# Shaping a minibinder for Golgi-associated plant pathogenesis-related protein 1

An exposed β-strand offers a binder backbone hydrogen bonds, but water can satisfy those too. The chemical problem on Golgi-associated plant pathogenesis-related protein 1 is to pair with such a strand while accommodating the mixture of aromatic, aliphatic and charged side chains around it. All structures and binding outcomes here are computational estimates, and none has been measured.

Target sequence: MGKSASKQFAEEVLKVHNDYRKKHGVPPLKLCKKLNRGAQQYAEELATTRVLKHSSESANGKCGENLAWASYDQSGKDVADRWYSEIKNYSFQNPGFSSRTGHFTAMVWKNTKKMGVGKASASDGSTFVVARYDPAGNVVNPGYYEENVLPPRK

Starting minibinder, 69 residues: MVRGVFVFADGSSVDLVAESEEKIEKMLRKVFNAEVKKDKDGNFIIEDDGGDEPIVYLDKNAEFPFKNQ

A model of the two together, with the target as the first chain:
Amino acid sequence: MGKSASKQFAEEVLKVHNDYRKKHGVPPLKLCKKLNRGAQQYAEELATTRVLKHSSESANGKCGENLAWASYDQSGKDVADRWYSEIKNYSFQNPGFSSRTGHFTAMVWKNTKKMGVGKASASDGSTFVVARYDPAGNVVNPGYYEENVLPPRK
Amino acid sequence: MVRGVFVFADGSSVDLVAESEEKIEKMLRKVFNAEVKKDKDGNFIIEDDGGDEPIVYLDKNAEFPFKNQ
């Protein structure tokens, strides 16, 4: 298939990521076919099983992962904007991990180079979106947040 | 719309959005097959059988960038 709806969705999510990354002065991400396939497969698994859970790949540190559920079909811009909106909870004066900022910090993680995106619908019309990042962000070791989560430029 | 952030015991999270708090609650009850209660701040607490109690932080005053006309 040429450009499918899933590829167009991934490109929309990528564009919004890279617009935000530019605001933070970090290099753009590139889509990775392997990450797209994995993200799509996991989104389909979530939609079939109706489970809210991060994948074993993410739990094992093989990739970073952002997840979203909506009761409706969500656009790539909407999901990326919601993930990014966690910036309102982030303190650049006290950088570090917080469960209320993890989607934002993953999106703008300086050292992440590649991403993949998938979306799947459940039978009730709800949707799951999975984004994956390589190298994984949100590394909690000292110094990593300071180096990788830069404040936005004016 | 109502936004929530589901937080796992390890600190990782999932973004949630629905037309109402009730839709989020129904999804959580179905997904976890468990009781869903509110804490004093209005967040959902899921009483799962694994000993961890995931929390959903609800943002009742969320401003969505695309609702501004």
């Amino acid at each position: 298939m040429g450009k499918s709806a899933s590829k167009q969705f991934a490109e929309e999510v990528l564009k919004v990521h890279n617009d935000y990354r530019k605001k933070h002065g970090v290099p753009p991400l590139k889509l990775c076919k392997k990450l797209n396939r994995g993200a799509q497969q996991y989104a389909e698994e979530l939609a079939t099983t109706r489970v809210l859970k991060h994948s074993s790949e993410s739990a094992n540190g093989k990739c970073g992962e952002n997840l979203a559920w909506a009761s409706y079909d969500q656009s790539g811009k909407d999901v990326a904007d919601r993930w990014y909106s966690e910036i309102k909870n982030y303190s650049f004066q006290n950088p570090g991990f917080s469960s209320r900022t993890g989607h934002f910090t993953a999106m703008v993680w300086k050292n992440t180079k590649k991403m993949g995106v998938g979306k799947a619908s459940a039978s009730d019309g709800s949707t799951f979106v999975v984004a994956r990042y390589d190298p994984a962000g949100n590394v909690v070791n000292p110094g990593y947040y300071e180096e990788n989560v830069l404040p936005p430029r004016k | 719309m109502v936004r929530g952030v589901f937080v796992f015991a390890d600190g990782s999270s999932v973004d949630l959005v629905a037309e109402s708090e009730e839709k989020i609650e129904k999804m959580l009850r179905k997904v976890f097959n468990a009781e869903v209660k509110k804490d004093k701040d209005g967040n959902f607490i899921i009483e799962d059988d694994g000993g961890d109690e995931p929390i959903v932080y609800l943002d009742k005053n969320a401003e969505f960038p695309f609702k501004n006309q």

The binder lays its second strand along target residues Leu67 to Ser71. Its first strand and first helix meet the target loop running from Arg50 to His54, while other parts reach the helix bearing target Arg82. Each design is compared with the parent, meaning the best design so far. Changed residues always belong to the binder.

## Around the paired strands

The first design has glutamine in place of Leu28, a helix residue that only grazes target Leu52. This variant is thought to leave the binder less able to bind. No reliable pose emerges, perhaps because leucine supports the binder's own fold in a way a polar amide cannot.

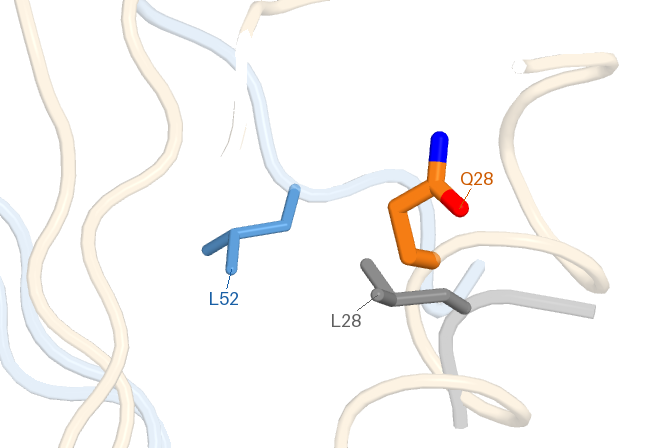
Glutamine in place of Leu28 near target Leu52, with the old side chain gray, the new one orange and the target blue, as in all close-ups. The close-ups each come from a single predicted structure, whose polar contacts are dashed; a bond that most other predictions lack is treated as absent in the text.

Ala18, on the second strand, rests against target Trp69. With lysine in its place, the binder plausibly binds much worse. The model cannot place it with confidence, which suggests that a long, charged chain fits poorly beside the indole ring.

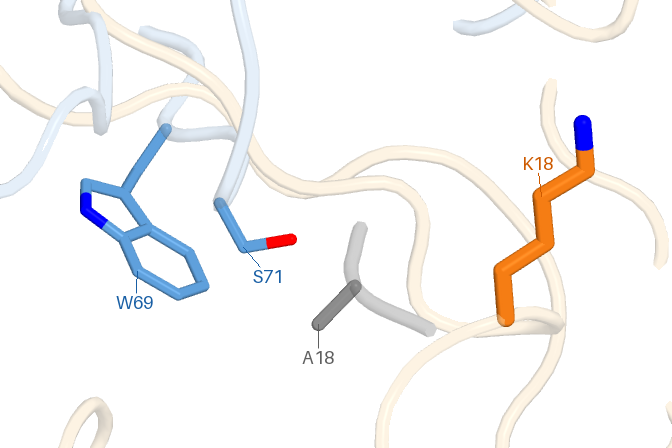
Lysine in place of Ala18, laid onto the parent's pose beside target Trp69 and Ser71.

The next design combines isoleucine in place of Ala18 with leucine in place of Val7, which touches target Ser99. The predicted result is a loss in affinity, and the pose is uncertain. Either change could be responsible, although both replacements of Ala18 are consistent with limited room there.

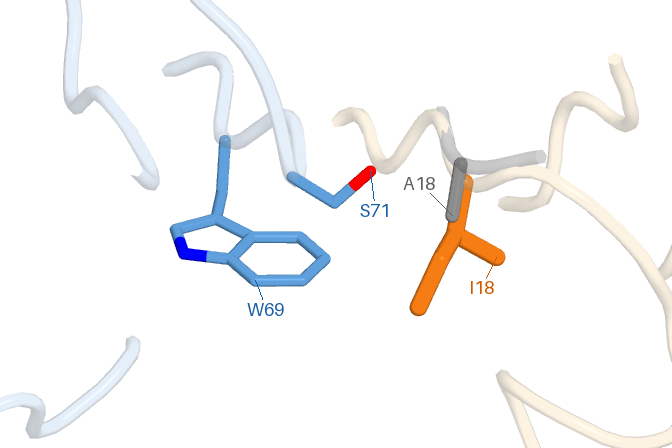
Isoleucine in place of Ala18, near target Trp69 and Ser71.

Threonine in place of Val5 comes with glutamate in place of Lys23. The valine brushes target Glu86 and Ser99, and the lysine brushes target Trp69 and Ser71. According to the model, the pair likely diminishes binding greatly. No dependable complex forms, and such faint original contacts do not explain why.

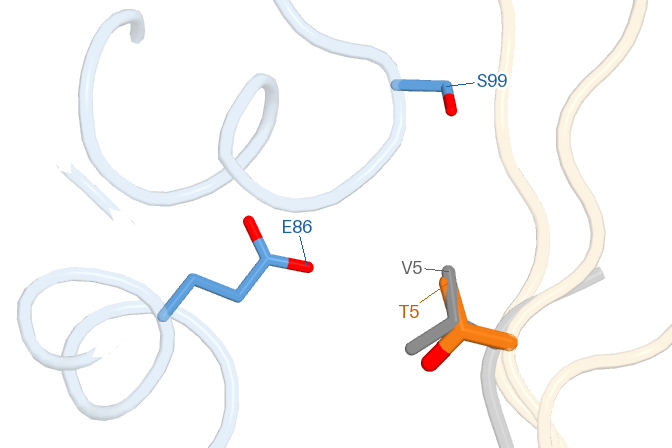
Threonine in place of Val5, laid onto the parent's pose near target Glu86 and Ser99.

Asp15 makes backbone hydrogen bonds with target Leu67 and Trp69, packs against Ala68 and Trp83, and forms a salt bridge with Arg82. With proline in its place, the design is predicted to be a far weaker binder than the parent, with no settled pose. Proline lacks both the amide hydrogen for strand pairing and the negative charge, and either loss could matter.

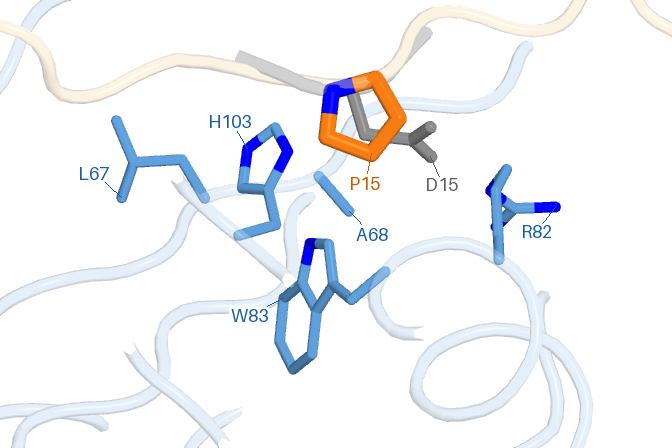
Proline in place of Asp15, among target Leu67, Ala68, Arg82, Trp83 and His103.

Another design has isoleucine in place of Val5, at the fringe of target Glu86 and Ser99, and valine in place of Ile45, which has no lasting target contact. Swapped into the parent, these changes are expected to boost binding, and both are carried forward. The contacts at both positions stay essentially the same, so they do not account for the gain.

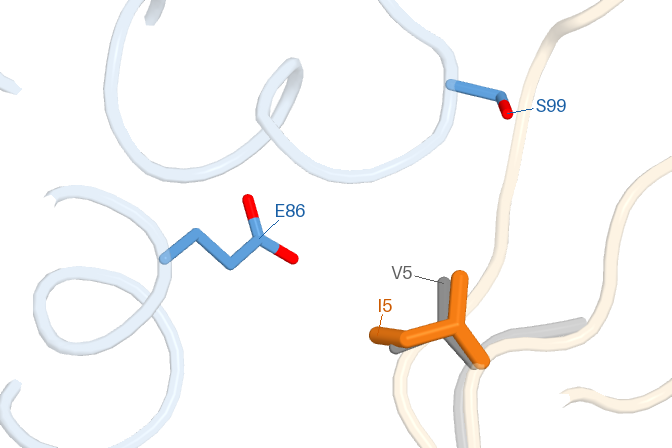
Isoleucine in place of Val5, near target Glu86 and Ser99.

Valine in place of Asp15, the partner of target Arg82, is paired with glutamine in place of Lys67, which skims target Lys77 and Asp81. The variant is thought to be much less able to bind, and its placement is unresolved. Valine can pair as a strand but, like proline, carries no charge. The lost salt bridge is therefore a plausible shared cause, though the glutamine may contribute.

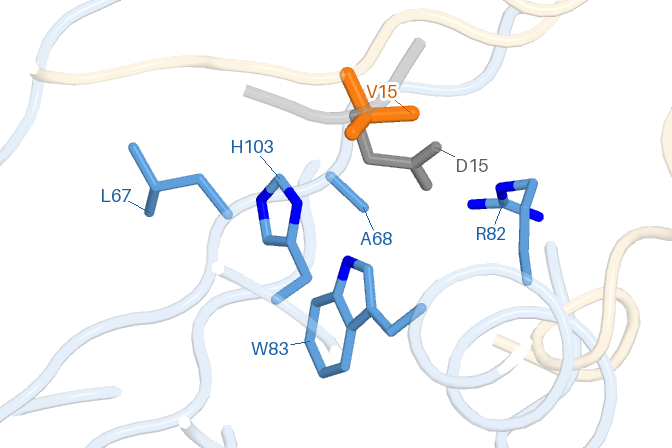
Valine in place of Asp15, laid onto the parent's pose among target Leu67, Ala68, Arg82, Trp83 and His103.

## The surface from target Arg50 to Tyr72

Leu16 packs against target Leu52 and Trp69, and Lys23 lies at the edge of Trp69 and Ser71. With phenylalanine in place of Leu16 and glutamate in place of Lys23, the binder plausibly binds far worse. No convincing pose is found. The ring may crowd the site, but the same glutamate appeared in an earlier large loss and is equally suspect.

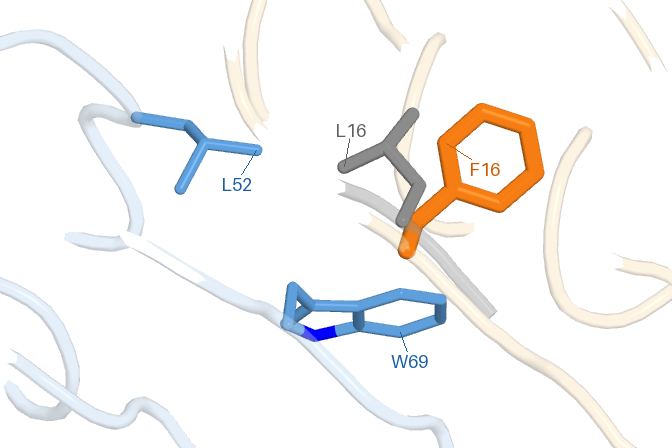
Phenylalanine in place of Leu16, beside target Leu52 and Trp69.

Isoleucine in place of Val31 adds a methylene group where the binder's helix meets target Arg50. The computed outcome is a large loss in affinity, with no trustworthy pose. The fit may be tight here, although the original contact hardly explains so large an effect.

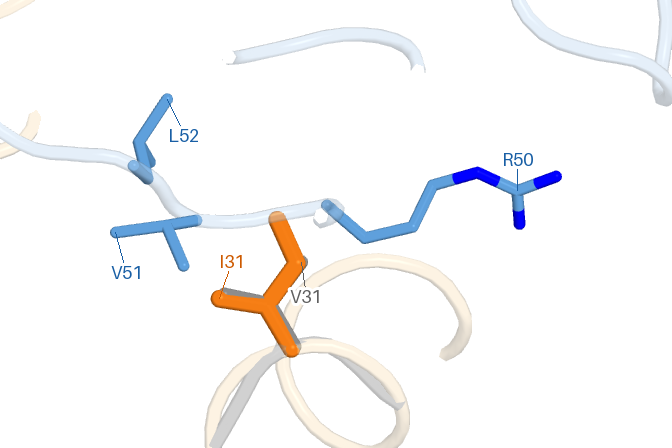
Isoleucine in place of Val31, near target Arg50, Val51 and Leu52.

Leucine in place of Val17 accompanies tyrosine in place of Met27. The valine pairs through its backbone with target Trp69 and Ser71 and touches Ala70, Tyr72 and Arg82, while the methionine lies against target Leu52 and Trp69. The model indicates that binding likely diminishes. Yet those contacts persist, the tyrosine adds a hydrogen bond to the backbone of target Arg50, and binder Ile5 reaches target Arg100. Leucine's lower preference for strands, or the tyrosine's bulk, may outweigh these additions.

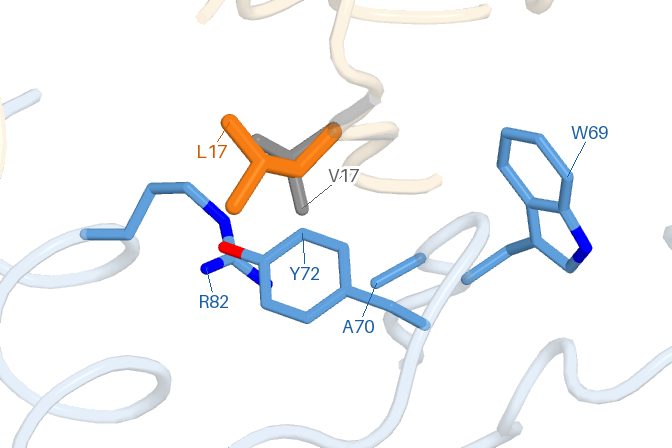
Leucine in place of Val17, among target Trp69, Ala70, Tyr72 and Arg82.

The next design has valine in place of Leu16, which touches target Leu52 and Trp69, and glutamate in place of Lys30, which lies near target Arg50. It is predicted to be a stronger binder and becomes the parent. Glu30 forms a salt bridge with Arg50, although it also sits near negatively charged target Asp124. Val16 retains Trp69 but releases Leu52. Elsewhere, binder Glu19 and Lys23 engage target Ser71, while binder Phe8 and Phe32 lose contact with target His54 and Leu52, respectively. Turning repulsion into attraction is an appealing explanation, but valine's suitability for strands may also help.

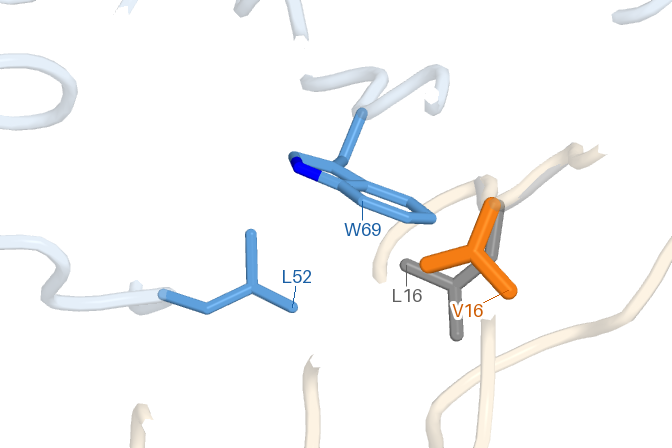
Valine in place of Leu16, beside target Leu52 and Trp69.

Tryptophan goes in place of both Phe8, now against target Lys53, and Val17, in the paired strand beside target Ala70, Tyr72 and Arg82. Introduced into the parent, the changes are expected to impair binding severely, and the model finds no secure docking. Either indole could be too large, though both replacements of Val17 fit a preference for a compact side chain.

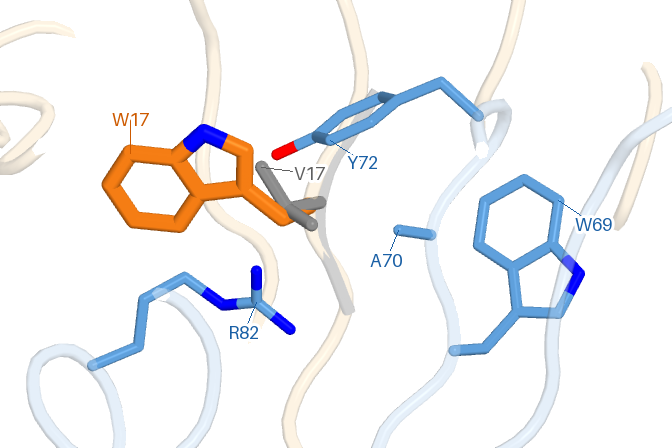
Tryptophan in place of Val17, among target Trp69, Ala70, Tyr72 and Arg82.

Alanine in place of Ile24 shortens a helix residue that just reaches target Trp69. This is thought to leave the binder far less able to bind. The alanine makes no persistent target contact, and distant contacts disappear: binder Tyr57 with target Arg100, binder Phe66 with target Ser85, and binder Asn68 with target Tyr20. The isoleucine may brace the fold that positions these residues.

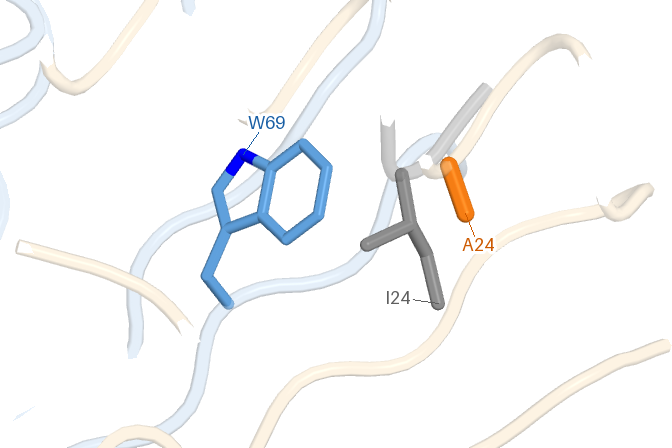
Alanine in place of Ile24, near target Trp69.

## The ends of the strand and the flanking helix

Ser13 hydrogen-bonds through its backbone to target His54 and also bonds to the backbone of target Ser99. Val31 now only glances off target Arg50 and Leu52. With leucine in place of Ser13 and glutamate in place of Val31, the binder plausibly binds much worse. Leu13 keeps the His54 bond and adds one to target His103, but merely packs against Ser99. Glu31 bonds to the backbone of target Leu52, while binder Glu30 loses its salt bridge and binder Glu19 and Lys23 leave target Ser71. The new contacts apparently cannot repay those losses.

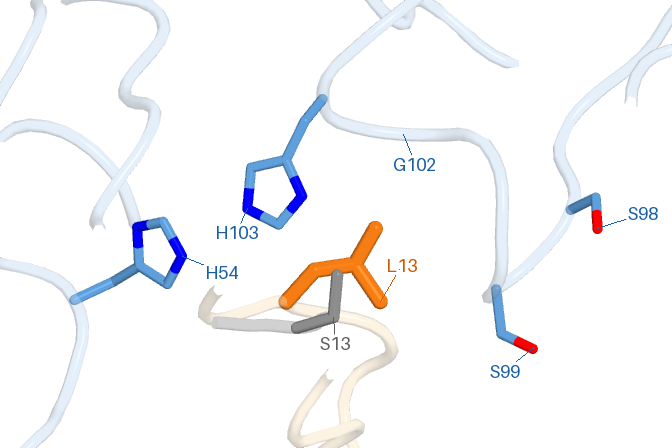
Leucine in place of Ser13, among target His54, Ser98, Ser99, Gly102 and His103.

Tyrosine in place of Lys23 alters a residue lying against target Ser71. The prediction is a large loss in affinity. The ring still touches Ser71, and binder Phe8 regains target His54, but binder Phe66 and Asn68 let go of target Ser85 and Tyr20. Every design lacking this lysine has fared poorly, so its charge or flexibility may help seat the binder.

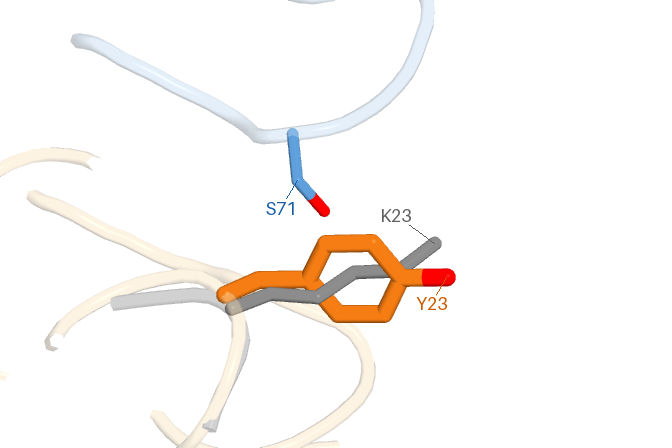
Tyrosine in place of Lys23, beside target Ser71.

Leucine goes in place of both Val14, which contacts target Leu52 and Leu67, and Met27, which contacts target Leu52 and Trp69. In the model, this likely diminishes binding. Leu27 keeps the same partners, whereas Leu14 trades Leu52 for target Ala68. Binder Phe66 and Asn68 also lose contacts with the target's helices, suggesting that the altered packing shifts the binder.

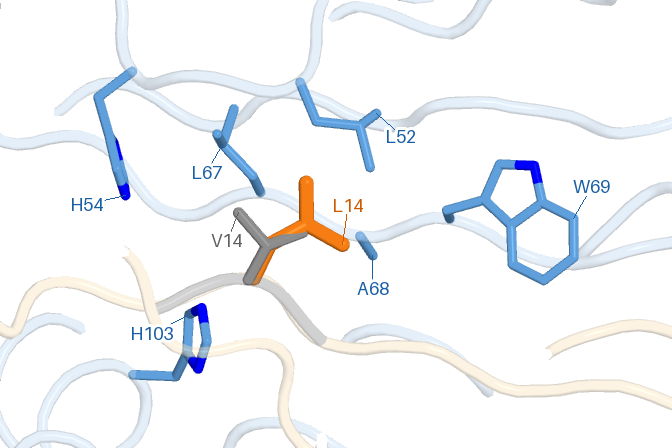
Leucine in place of Val14, among target Leu52, His54, Leu67, Ala68, Trp69 and His103.

Asparagine in place of Ser13 changes the residue linking target His54 and Ser99. As a variant of the parent, it is predicted to be a weaker binder. Asn13 retains the His54 bond but exchanges the Ser99 bond for one to target His103. Since leucine also gave up that bond, the small hydroxyl may be particularly well matched to this loop.

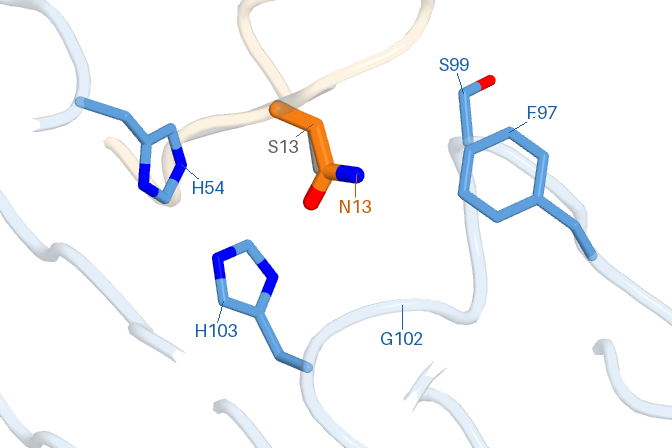
Asparagine in place of Ser13, among target His54, Phe97, Ser99, Gly102 and His103.

## The supporting sheet and its edge

Pro54, in the binder's fifth strand, has no regular contact with the target. Leucine in its place is expected to boost binding, and this design becomes the parent. The leucine makes no steady contact either. It restores a backbone amide hydrogen and may stabilize the sheet, but the interface itself offers no explanation.

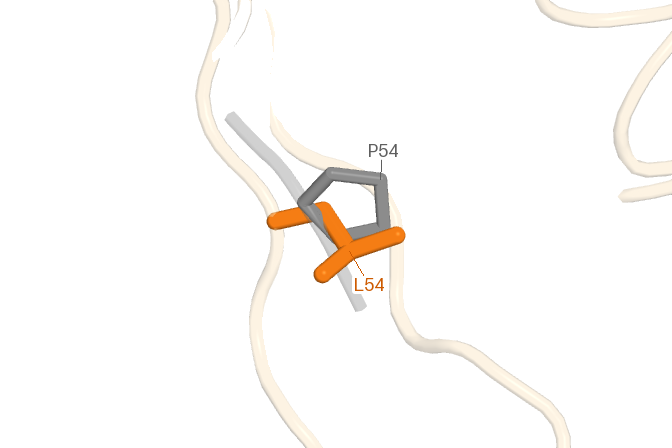
Leucine in place of Pro54, with no target residue close enough to be drawn.

Threonine in place of Ser12, which brushes target His54, comes with lysine in place of Ser13, the partner of target His54 and Ser99. The variant is thought to be far less able to bind, and its pose cannot be established. Lysine may be too long for the serine's niche, in keeping with leucine and asparagine, although the threonine's share is unknown.

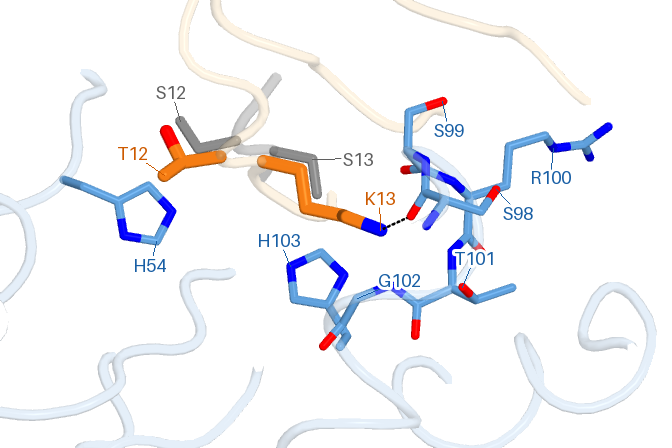
Lysine in place of Ser13 and threonine in place of Ser12, near target His54 and the stretch from Ser98 to His103.

## What the target asks of a binder

The best design overall carries Ile5, Val16, Glu30, Val45 and Leu54. It has a confidently modelled interface and is predicted to bind far better than the starting design.

Final sequence: MVRGIFVFADGSSVDVVAESEEKIEKMLREVFNAEVKKDKDGNFVIEDDGGDELIVYLDKNAEFPFKNQ

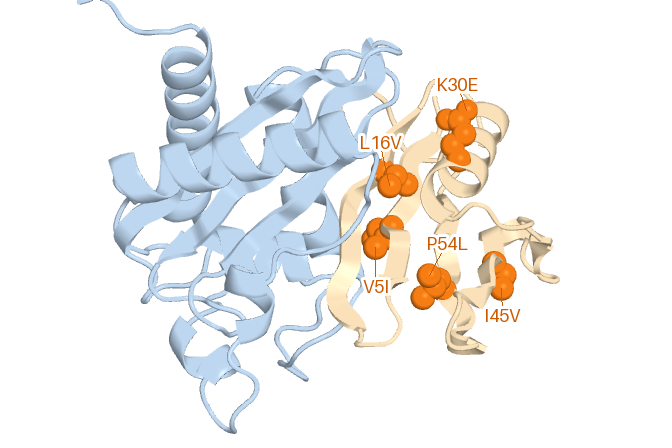
The final complex, with the target pale blue, the binder pale orange and the side chains that differ from the start as orange spheres.

The predictions favor a binder strand paired through positions 15 and 17 with target Leu67, Trp69 and Ser71. Along it, they favor a small hydroxyl at 13 for the backbone of target Ser99, aspartate at 15 for target Arg82, compact valines at 14, 16 and 17, and alanine at 18 against target Trp69. The evidence for those valines comes only from combined changes.

On the binder's helix, the preferred design offers glutamate at 30 to target Arg50 and methionine at 27 to target Leu52 and Trp69, while keeping Lys23 and Val31. Hydrophobic residues at 24, 28 and 54 seem to matter through the fold, and binder Phe66 and Asn68 extend the interface onto the target's helices.

The predictions argue against proline or bulky side chains in the pairing strand, removing the charge at 15, and shrinking the helix's supporting residues or making them polar. An added contact is a poor bargain when it appears to displace those already holding the binder in position.